The target was the bacterial UPF0235 protein COB72_03540: MASNPQEPILIRIKAVPGASRDAIAGLLGDRLKIRISAAPEDGKANKAICKLLAKALDIKPAQIEIYKGHTNPEKTVKLVGCSLEHISRALDIDAAVIQLEPN

The starting binder was a 121-residue nanobody (VHH): QVQLVESGGGVVQPGRSLRLSCAASGFTDSIQAMGWYRQAPGKQRELVARIRFYVESPNYADSVKGRFTISRDNSKNTMYLQMNSLKPEDTAVYYCAASESPADDIPPDYWGQGTQVTVSS

Predicted structure:
């Protein structure tokens, strides 16, 4: 079940307004719910999402990018050098629920 | 230097509440989690509750779910454990701990000196 760390992993997220700080807020259906307080203009929210994920997963920011949905609260995030098992343990979720299988 | 100072322990009757506090200082950006652990007489130290700084959902031991609540003051490096409906089996030394790893299978890096909680008639 563990994915090859060299292959990218795509995960579905939903960005929602944050209250006091950015945080991973668990699952919302098949998406990872992420609270972001940064404004959506000039890619600020997307940068904040990537920073938050890097911290939460203890990985480098270069390993993360917004793959689809740059202007949509429902986004796909691409992760490299990170296994599905690592994501599951770090976020205390079943990461298979939010994984978007590549074509 | 990372320092963790617990307070709020004491002797209480079953069914009562206590609130533990952990004042933290010297944290670097590498600290990613804080938690409460406890060690009862004759037992090994066990996780009670843990907060990861970038994930909203805390972890709780099954024995305390629904009775204990961990929280953190975002403006201060202070963590709390609200302990309701206390039982004699909650009697233990409670330790504040901090971790550089978000992983649940890596022991905390920093420990406080502990505060005694005794639940007895």
């Amino acid at each position: 079940m563990a994915s090859n760390p060299q292959e990218p992993i795509l995960i579905r997220i939903k960005a929602v307004p944050g209250a006091s700080r950015d945080a991973i807020a668990g699952l919302l259906g098949d998406r990872l719910k992420i609270r972001i307080s940064a404004a959506p203009e000039d890619g600020k929210a997307n940068k904040a999402i990537c920073k938050l994920l890097a911290k939460a997963l203890d990985i480098k920011p270069a390993q993360i990018e917004i793959y689809k949905g740059h202007t949509n609260p429902e986004k796909t995030v691409k992760l490299v050098g990170c296994s599905l098992e690592h994501i599951s343990r770090a976020l205390d979720i079943d990461a298979a629920v939010i994984q978007l299988e590549p074509n | 230097q990372v320092q963790l100072v617990e307070s709020g322990g004491g002797v209480v009757q079953p069914g009562r509440s206590l609130r533990l506090s952990c004042a933290a200082s010297g944290f670097t950006d590498s600290i990613q989690a804080m938690g409460w652990y406890r060690q009862a007489p004759g037992k090994q130290r066990e996780l009670v509750a843990r907060i990861r700084f970038y994930v909203e959902s805390p972890n709780y031991a099954d024995s305390v779910k629904g009775r204990f609540t961990i929280s953190r003051d975002n403006s201060k490096n202070t963590m709390y454990l609200q302990m309701n409906s206390l039982k004699p089996e909650d009697t233990a030394v409670y330790y504040c701990a901090a971790s550089e790893s978000p992983a649940d299978d890596i022991p905390p890096d920093y420990w406080g000196q502990g505060t005694q909680v005794t639940v007895s008639s």

The site comprised target strand residues A23, I24, A25 and R35, helical surfaces around K55 and R89, and loop residues R21, D58 and D92. The binder approached it mainly through CDR2 and CDR3. Residues are numbered sequentially along each chain, not by an antibody scheme. Nothing was measured in the laboratory; all structures and effects were computed. Each mutant of the binder was compared with its parent, the best design at that point.

E56L replaced a CDR2 glutamate that lay against target A23, I24, A25 and R35, paired its backbone with that of I24, and formed a salt bridge with R35. The mutant looked about equal to the parent in the prediction and was not kept. L56 lacked the salt bridge but preserved the backbone hydrogen bond and most of the packing, while binder P102 gained contact with target A90. Nonpolar contact may have offset the lost charge pair.

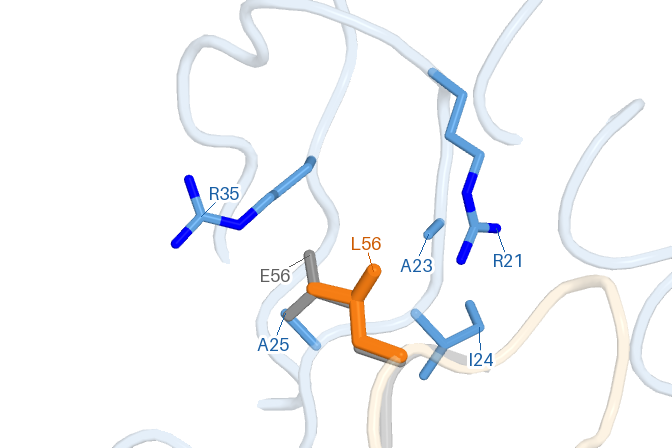
E56L with target R21, A23, I24, A25 and R35, showing the old side chain in gray, the new one in orange and the target residues in blue. Here and below, any dashes link polar atoms that lie close in one sampled model; the text counts only contacts that most of the models share.

P102S changed a CDR3 proline that rested against target D58. Predicted affinity went down, and the parent was retained. The mutant could not be placed on the target with confidence, so its contacts were unknown. Proline restricts the backbone, and serine may have left the loop less well organized.

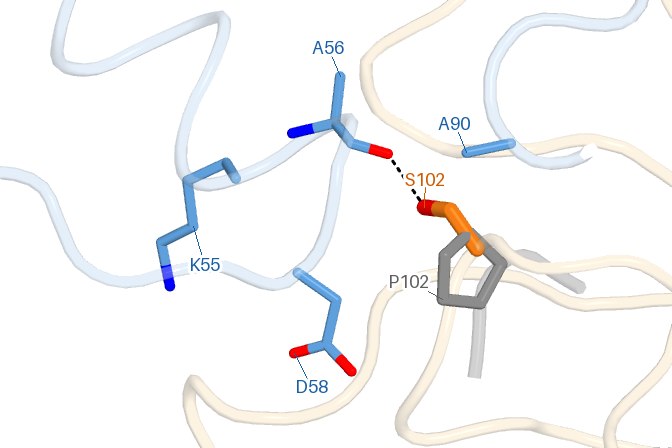
P102S with target K55, A56, D58 and A90.

N59D introduced a charge at a CDR2 position that hydrogen-bonded to target D92. The change seemed to do little to modelled binding and was dropped. D59 still touched D92, bringing two negative charges together. Binder R52 gained a hydrogen bond to the target R89 backbone, and binder R52 and P102 both gained packing with target A90, possibly balancing the repulsion.

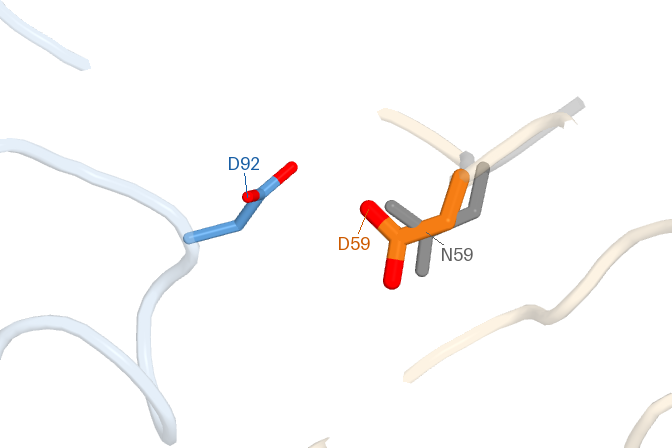
N59D with target D92.

V55I enlarged a CDR2 valine in contact with target I24. In its presence, computed binding appeared unaffected, and valine was kept. I55 lay against target L91 instead, apparently exchanging one hydrophobic contact for another of similar value.

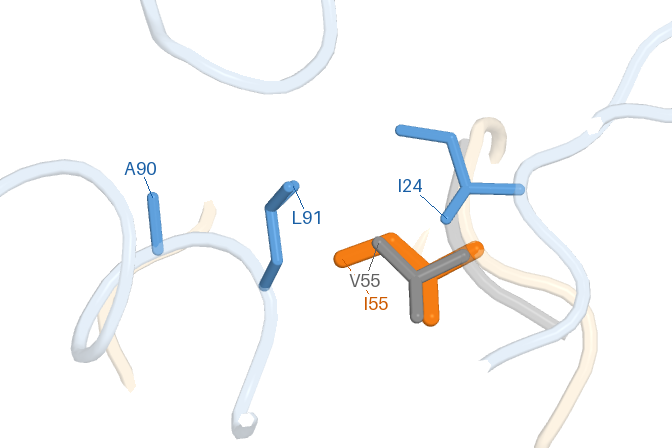
V55I with target I24, A90 and L91.

A103Y replaced a CDR3 alanine that had no consistent contact with the target. In terms of predicted binding, the mutant was improved, and it became the parent. Y103 lay against target H86, R89 and A90 and hydrogen-bonded to H86. Covering this helical surface with a polar-tipped ring probably outweighed the accompanying loss of the salt bridge between binder D104 and target R89.

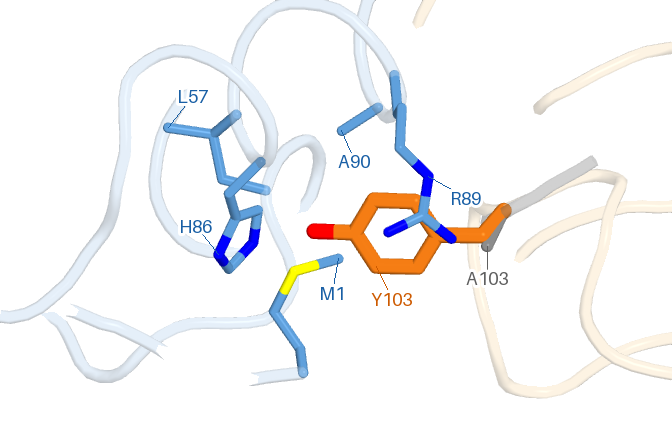
A103Y with target M1, L57, H86, R89 and A90.

D104P altered the adjacent aspartate, which now lacked a stable partner on the target. Placed in this parent, it seemed inconsequential for predicted binding and was not adopted. P104 made no lasting contact either, consistent with neither residue contributing much in this setting.

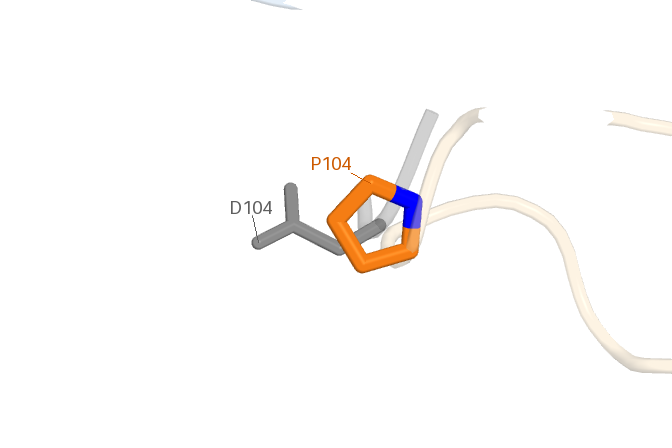
D104P, with no target residue close enough to be drawn.

D29Y put an aromatic ring in place of a CDR1 aspartate that only grazed target K55. The mutant looked like a step backward in the prediction and was discarded. Y29 formed a backbone hydrogen bond to K55, so the contacts did not explain the decline. Loss of a longer-range attraction between aspartate and lysine was one possibility.

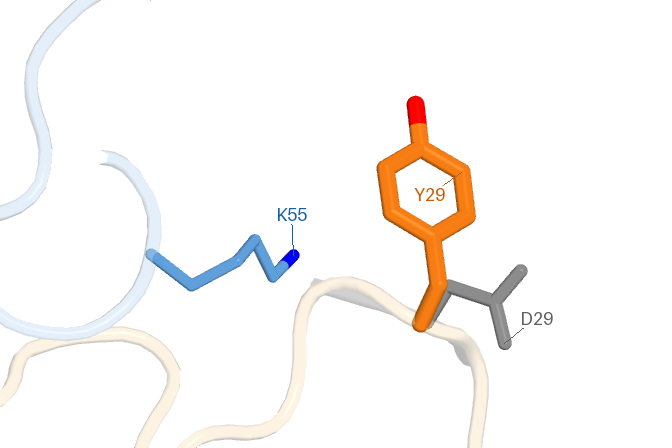
D29Y with target K55.

Y54G removed a CDR2 ring that sat against target L52, K55 and A56, at a residue whose backbone paired with that of target I24. Predicted affinity fell sharply, and tyrosine was retained. No reliable arrangement of the complex emerged. Y54 probably served as an anchor between the target's strand and helix, and glycine would both remove its packing and loosen the backbone.

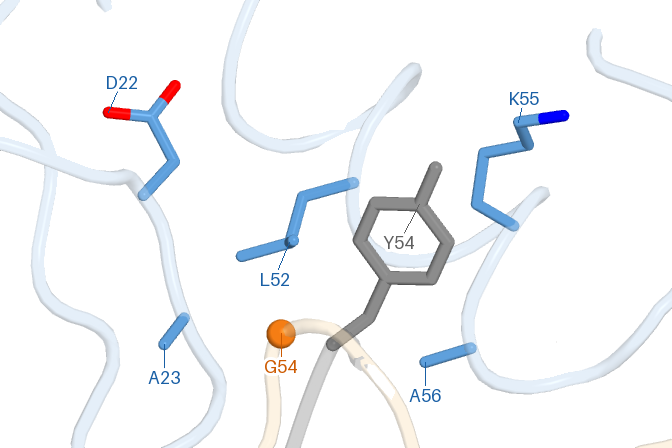
Y54G laid onto the parent's pose, with target D22, A23, L52, K55 and A56.

P102S was tested again, now beside binder Y103, with the proline still resting on target D58. The change seemed to hurt modelled binding severely and was rejected. The position of the binder was again uncertain. Declines in both backgrounds suggested that the rigidity or packing of proline mattered, and that Y103 could not make up for its absence.

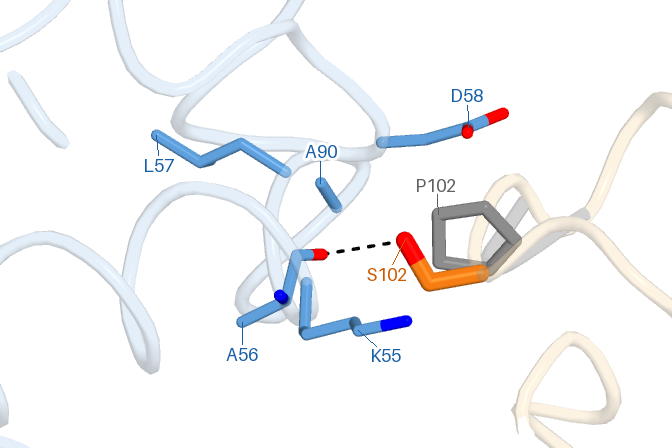
P102S with target K55, A56, L57, D58 and A90.

F53V shortened a CDR2 residue in marginal contact with target R21. With this substitution, predicted binding appeared enhanced, and the mutant became the parent. V53 touched R21 just as lightly, but binder V55 gained packing with target L91, as did binder P102 with target A90. The benefit was probably indirect, with the smaller, β-branched residue allowing the loops to settle against the helix.

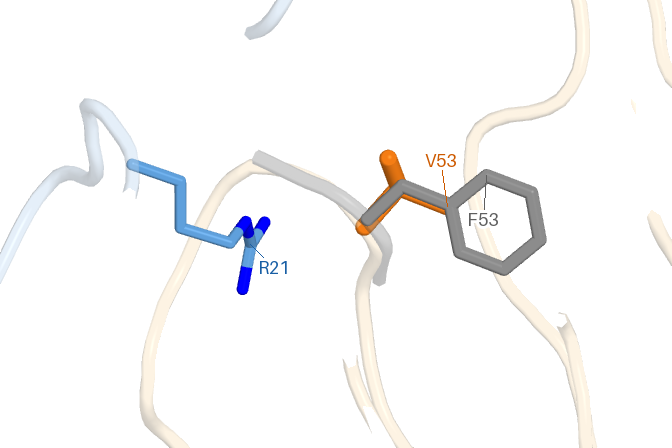
F53V with target R21.

D104P was then made in the F53V/A103Y parent, where the aspartate still had no steady partner. Computed binding was improved, and the proline was carried forward. P104 only brushed target R89. Elsewhere, binder R52 gained a hydrogen bond to the target L91 backbone and binder E56 gained packing with target R35, while binder V55 lost its packing with L91. Because the same substitution had been neutral before F53V, any benefit from a stiffer CDR3 apparently depended on how CDR2 was seated.

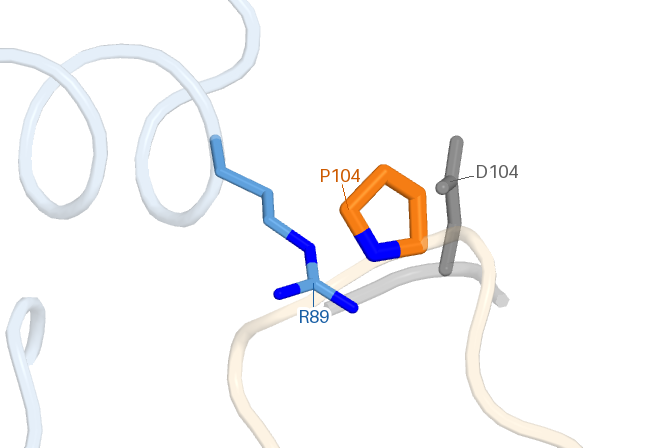
D104P with target R89.

Y103W enlarged the CDR3 ring that covered target H86, R89 and A90 and hydrogen-bonded to H86. In the parent, it seemed strongly unfavorable to predicted binding and was not kept. W103 touched the same three residues but lacked the hydrogen bond. Binder P102 lost its packing with target A90, and the hydrogen bond from binder R52 moved from the target L91 backbone to that of A90. The missing bond and the bulk of the indole may both have contributed.

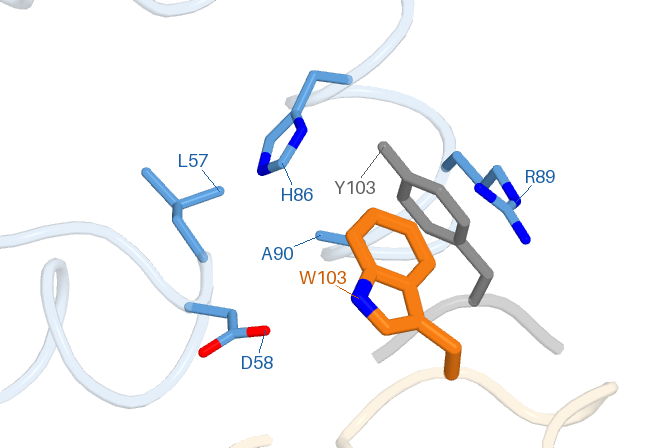
Y103W with target L57, D58, H86, R89 and A90.

D105P replaced the CDR3 aspartate that formed a salt bridge with target R89. The mutant looked like a setback in the model, and aspartate was retained. P105 had no persistent contact with the target. Binder S57 gained a hydrogen bond to target D92, but packing was lost between binder E56 and target R35 and between binder P102 and target A90. Removal of the charge pair was the likeliest cause, although proline may also have distorted the loop.

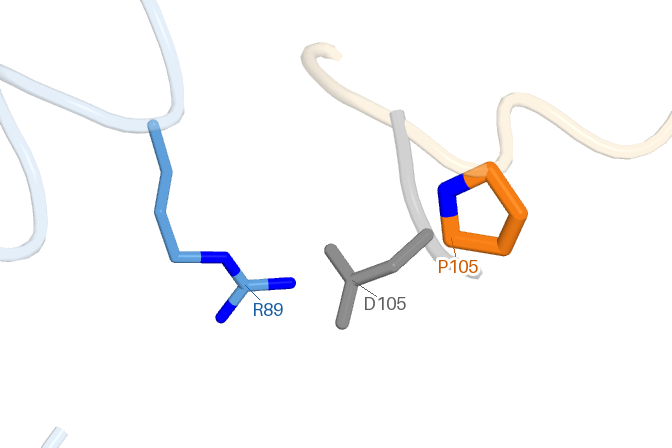
D105P with target R89.

P104Q exchanged the proline at the edge of target R89 for a flexible polar residue. Predicted affinity stayed about the same, and the parent was unchanged. Q104 reached target D92, lying against it and forming a hydrogen bond. This direct contact may have compensated for the lost rigidity.

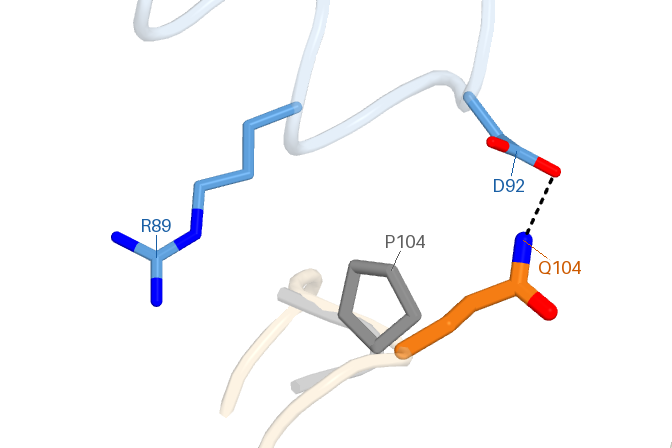
P104Q with target R89 and D92.

I106S placed a small polar residue at a CDR3 position where isoleucine made only slight contact with target R89. The change seemed to help predicted binding, and the mutant became the parent. S106 remained peripheral to R89. Binder P104 took over from P102 in packing against target A90, and the hydrogen bond from binder R52 shifted from the target L91 backbone to that of A90. These exchanges did not clearly explain the gain, which may have reflected a small adjustment of the loop.

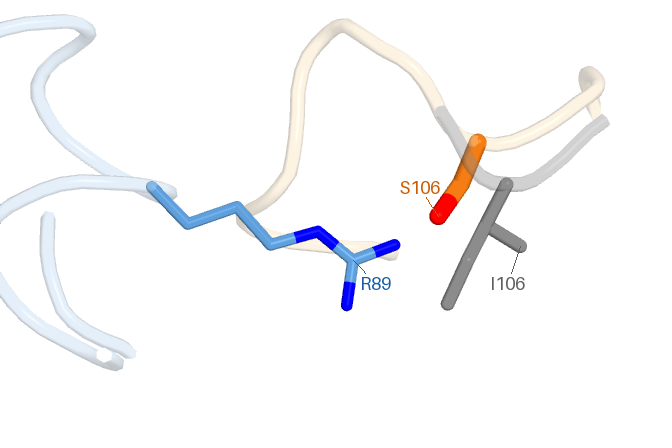
I106S with target R89.

V55I was repeated in this parent, where the valine lightly touched target R21, I24 and L91. In its presence, modelled binding again appeared unaffected, and it was not adopted. I55 lay against I24 and made a backbone hydrogen bond to R21, while binder E56 lost its packing with target A23. The gains and the loss presumably cancelled.

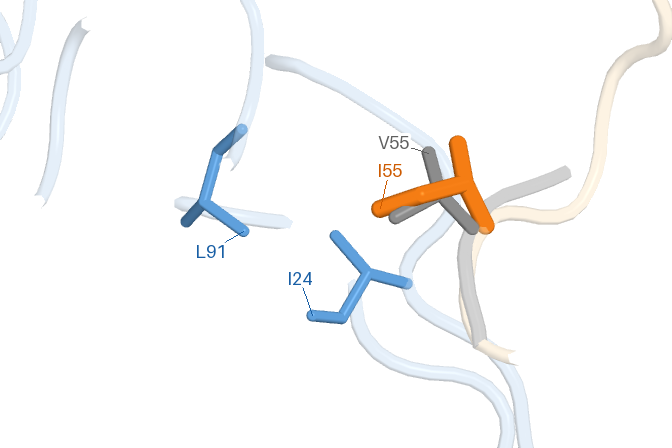
V55I with target I24 and L91.

Y103F removed the hydroxyl from the tyrosine that hydrogen-bonded to target H86 and lay across H86, R89 and A90. In terms of predicted binding, the mutant was impaired, and tyrosine was kept. F103 preserved the packing but not the hydrogen bond, and target A90 lost its bond with binder R52 and its packing with binder P104 while regaining that with binder P102. Together with Y103W, this suggested that the bond to H86 contributed beyond aromatic packing alone.

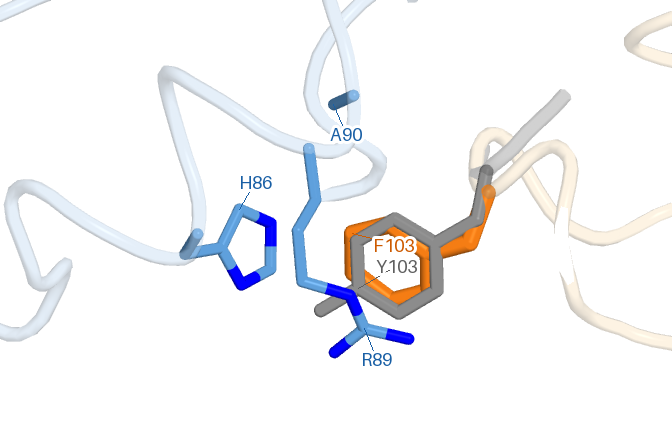
Y103F with target H86, R89 and A90.

The best design overall was F53V/A103Y/D104P/I106S, which had a confidently modelled interface and was predicted to bind far better than the starting nanobody: QVQLVESGGGVVQPGRSLRLSCAASGFTDSIQAMGWYRQAPGKQRELVARIRVYVESPNYADSVKGRFTISRDNSKNTMYLQMNSLKPEDTAVYYCAASESPYPDSPPDYWGQGTQVTVSS

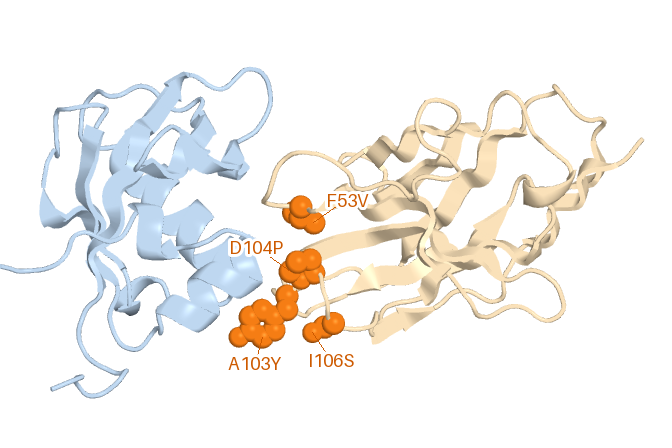
The final complex, with the target in pale blue, the binder in pale orange and the side chains of F53V/A103Y/D104P/I106S as orange spheres.

Overall, the predictions favored a binder that paired CDR2 with the target strand and laid CDR3 along the helix bearing target H86, R89 and A90. In CDR2, binder Y54 and E56 both made backbone hydrogen bonds to target I24, with the Y54 ring covering target L52, K55 and A56. Binder position 56 accepted glutamate or leucine, suggesting that its salt bridge was dispensable, at least in the starting design. Valine was preferred to phenylalanine at 53, whereas 55 accepted valine or isoleucine and 59 accepted asparagine or aspartate. Binder Q32 and R52 hydrogen-bonded to the backbones of target K55 and A90, respectively, but were not varied.

In CDR3, the predictions favored proline at 102, tyrosine at 103 to supply both a ring and a hydrogen bond to target H86, and aspartate at 105 opposite target R89. Proline or glutamine suited 104 once V53 was present, and serine was preferred to isoleucine at 106. The binder substitutions most strongly disfavored were glycine at 54, serine at 102 and tryptophan at 103, followed by phenylalanine at 103, proline at 105 and tyrosine at 29.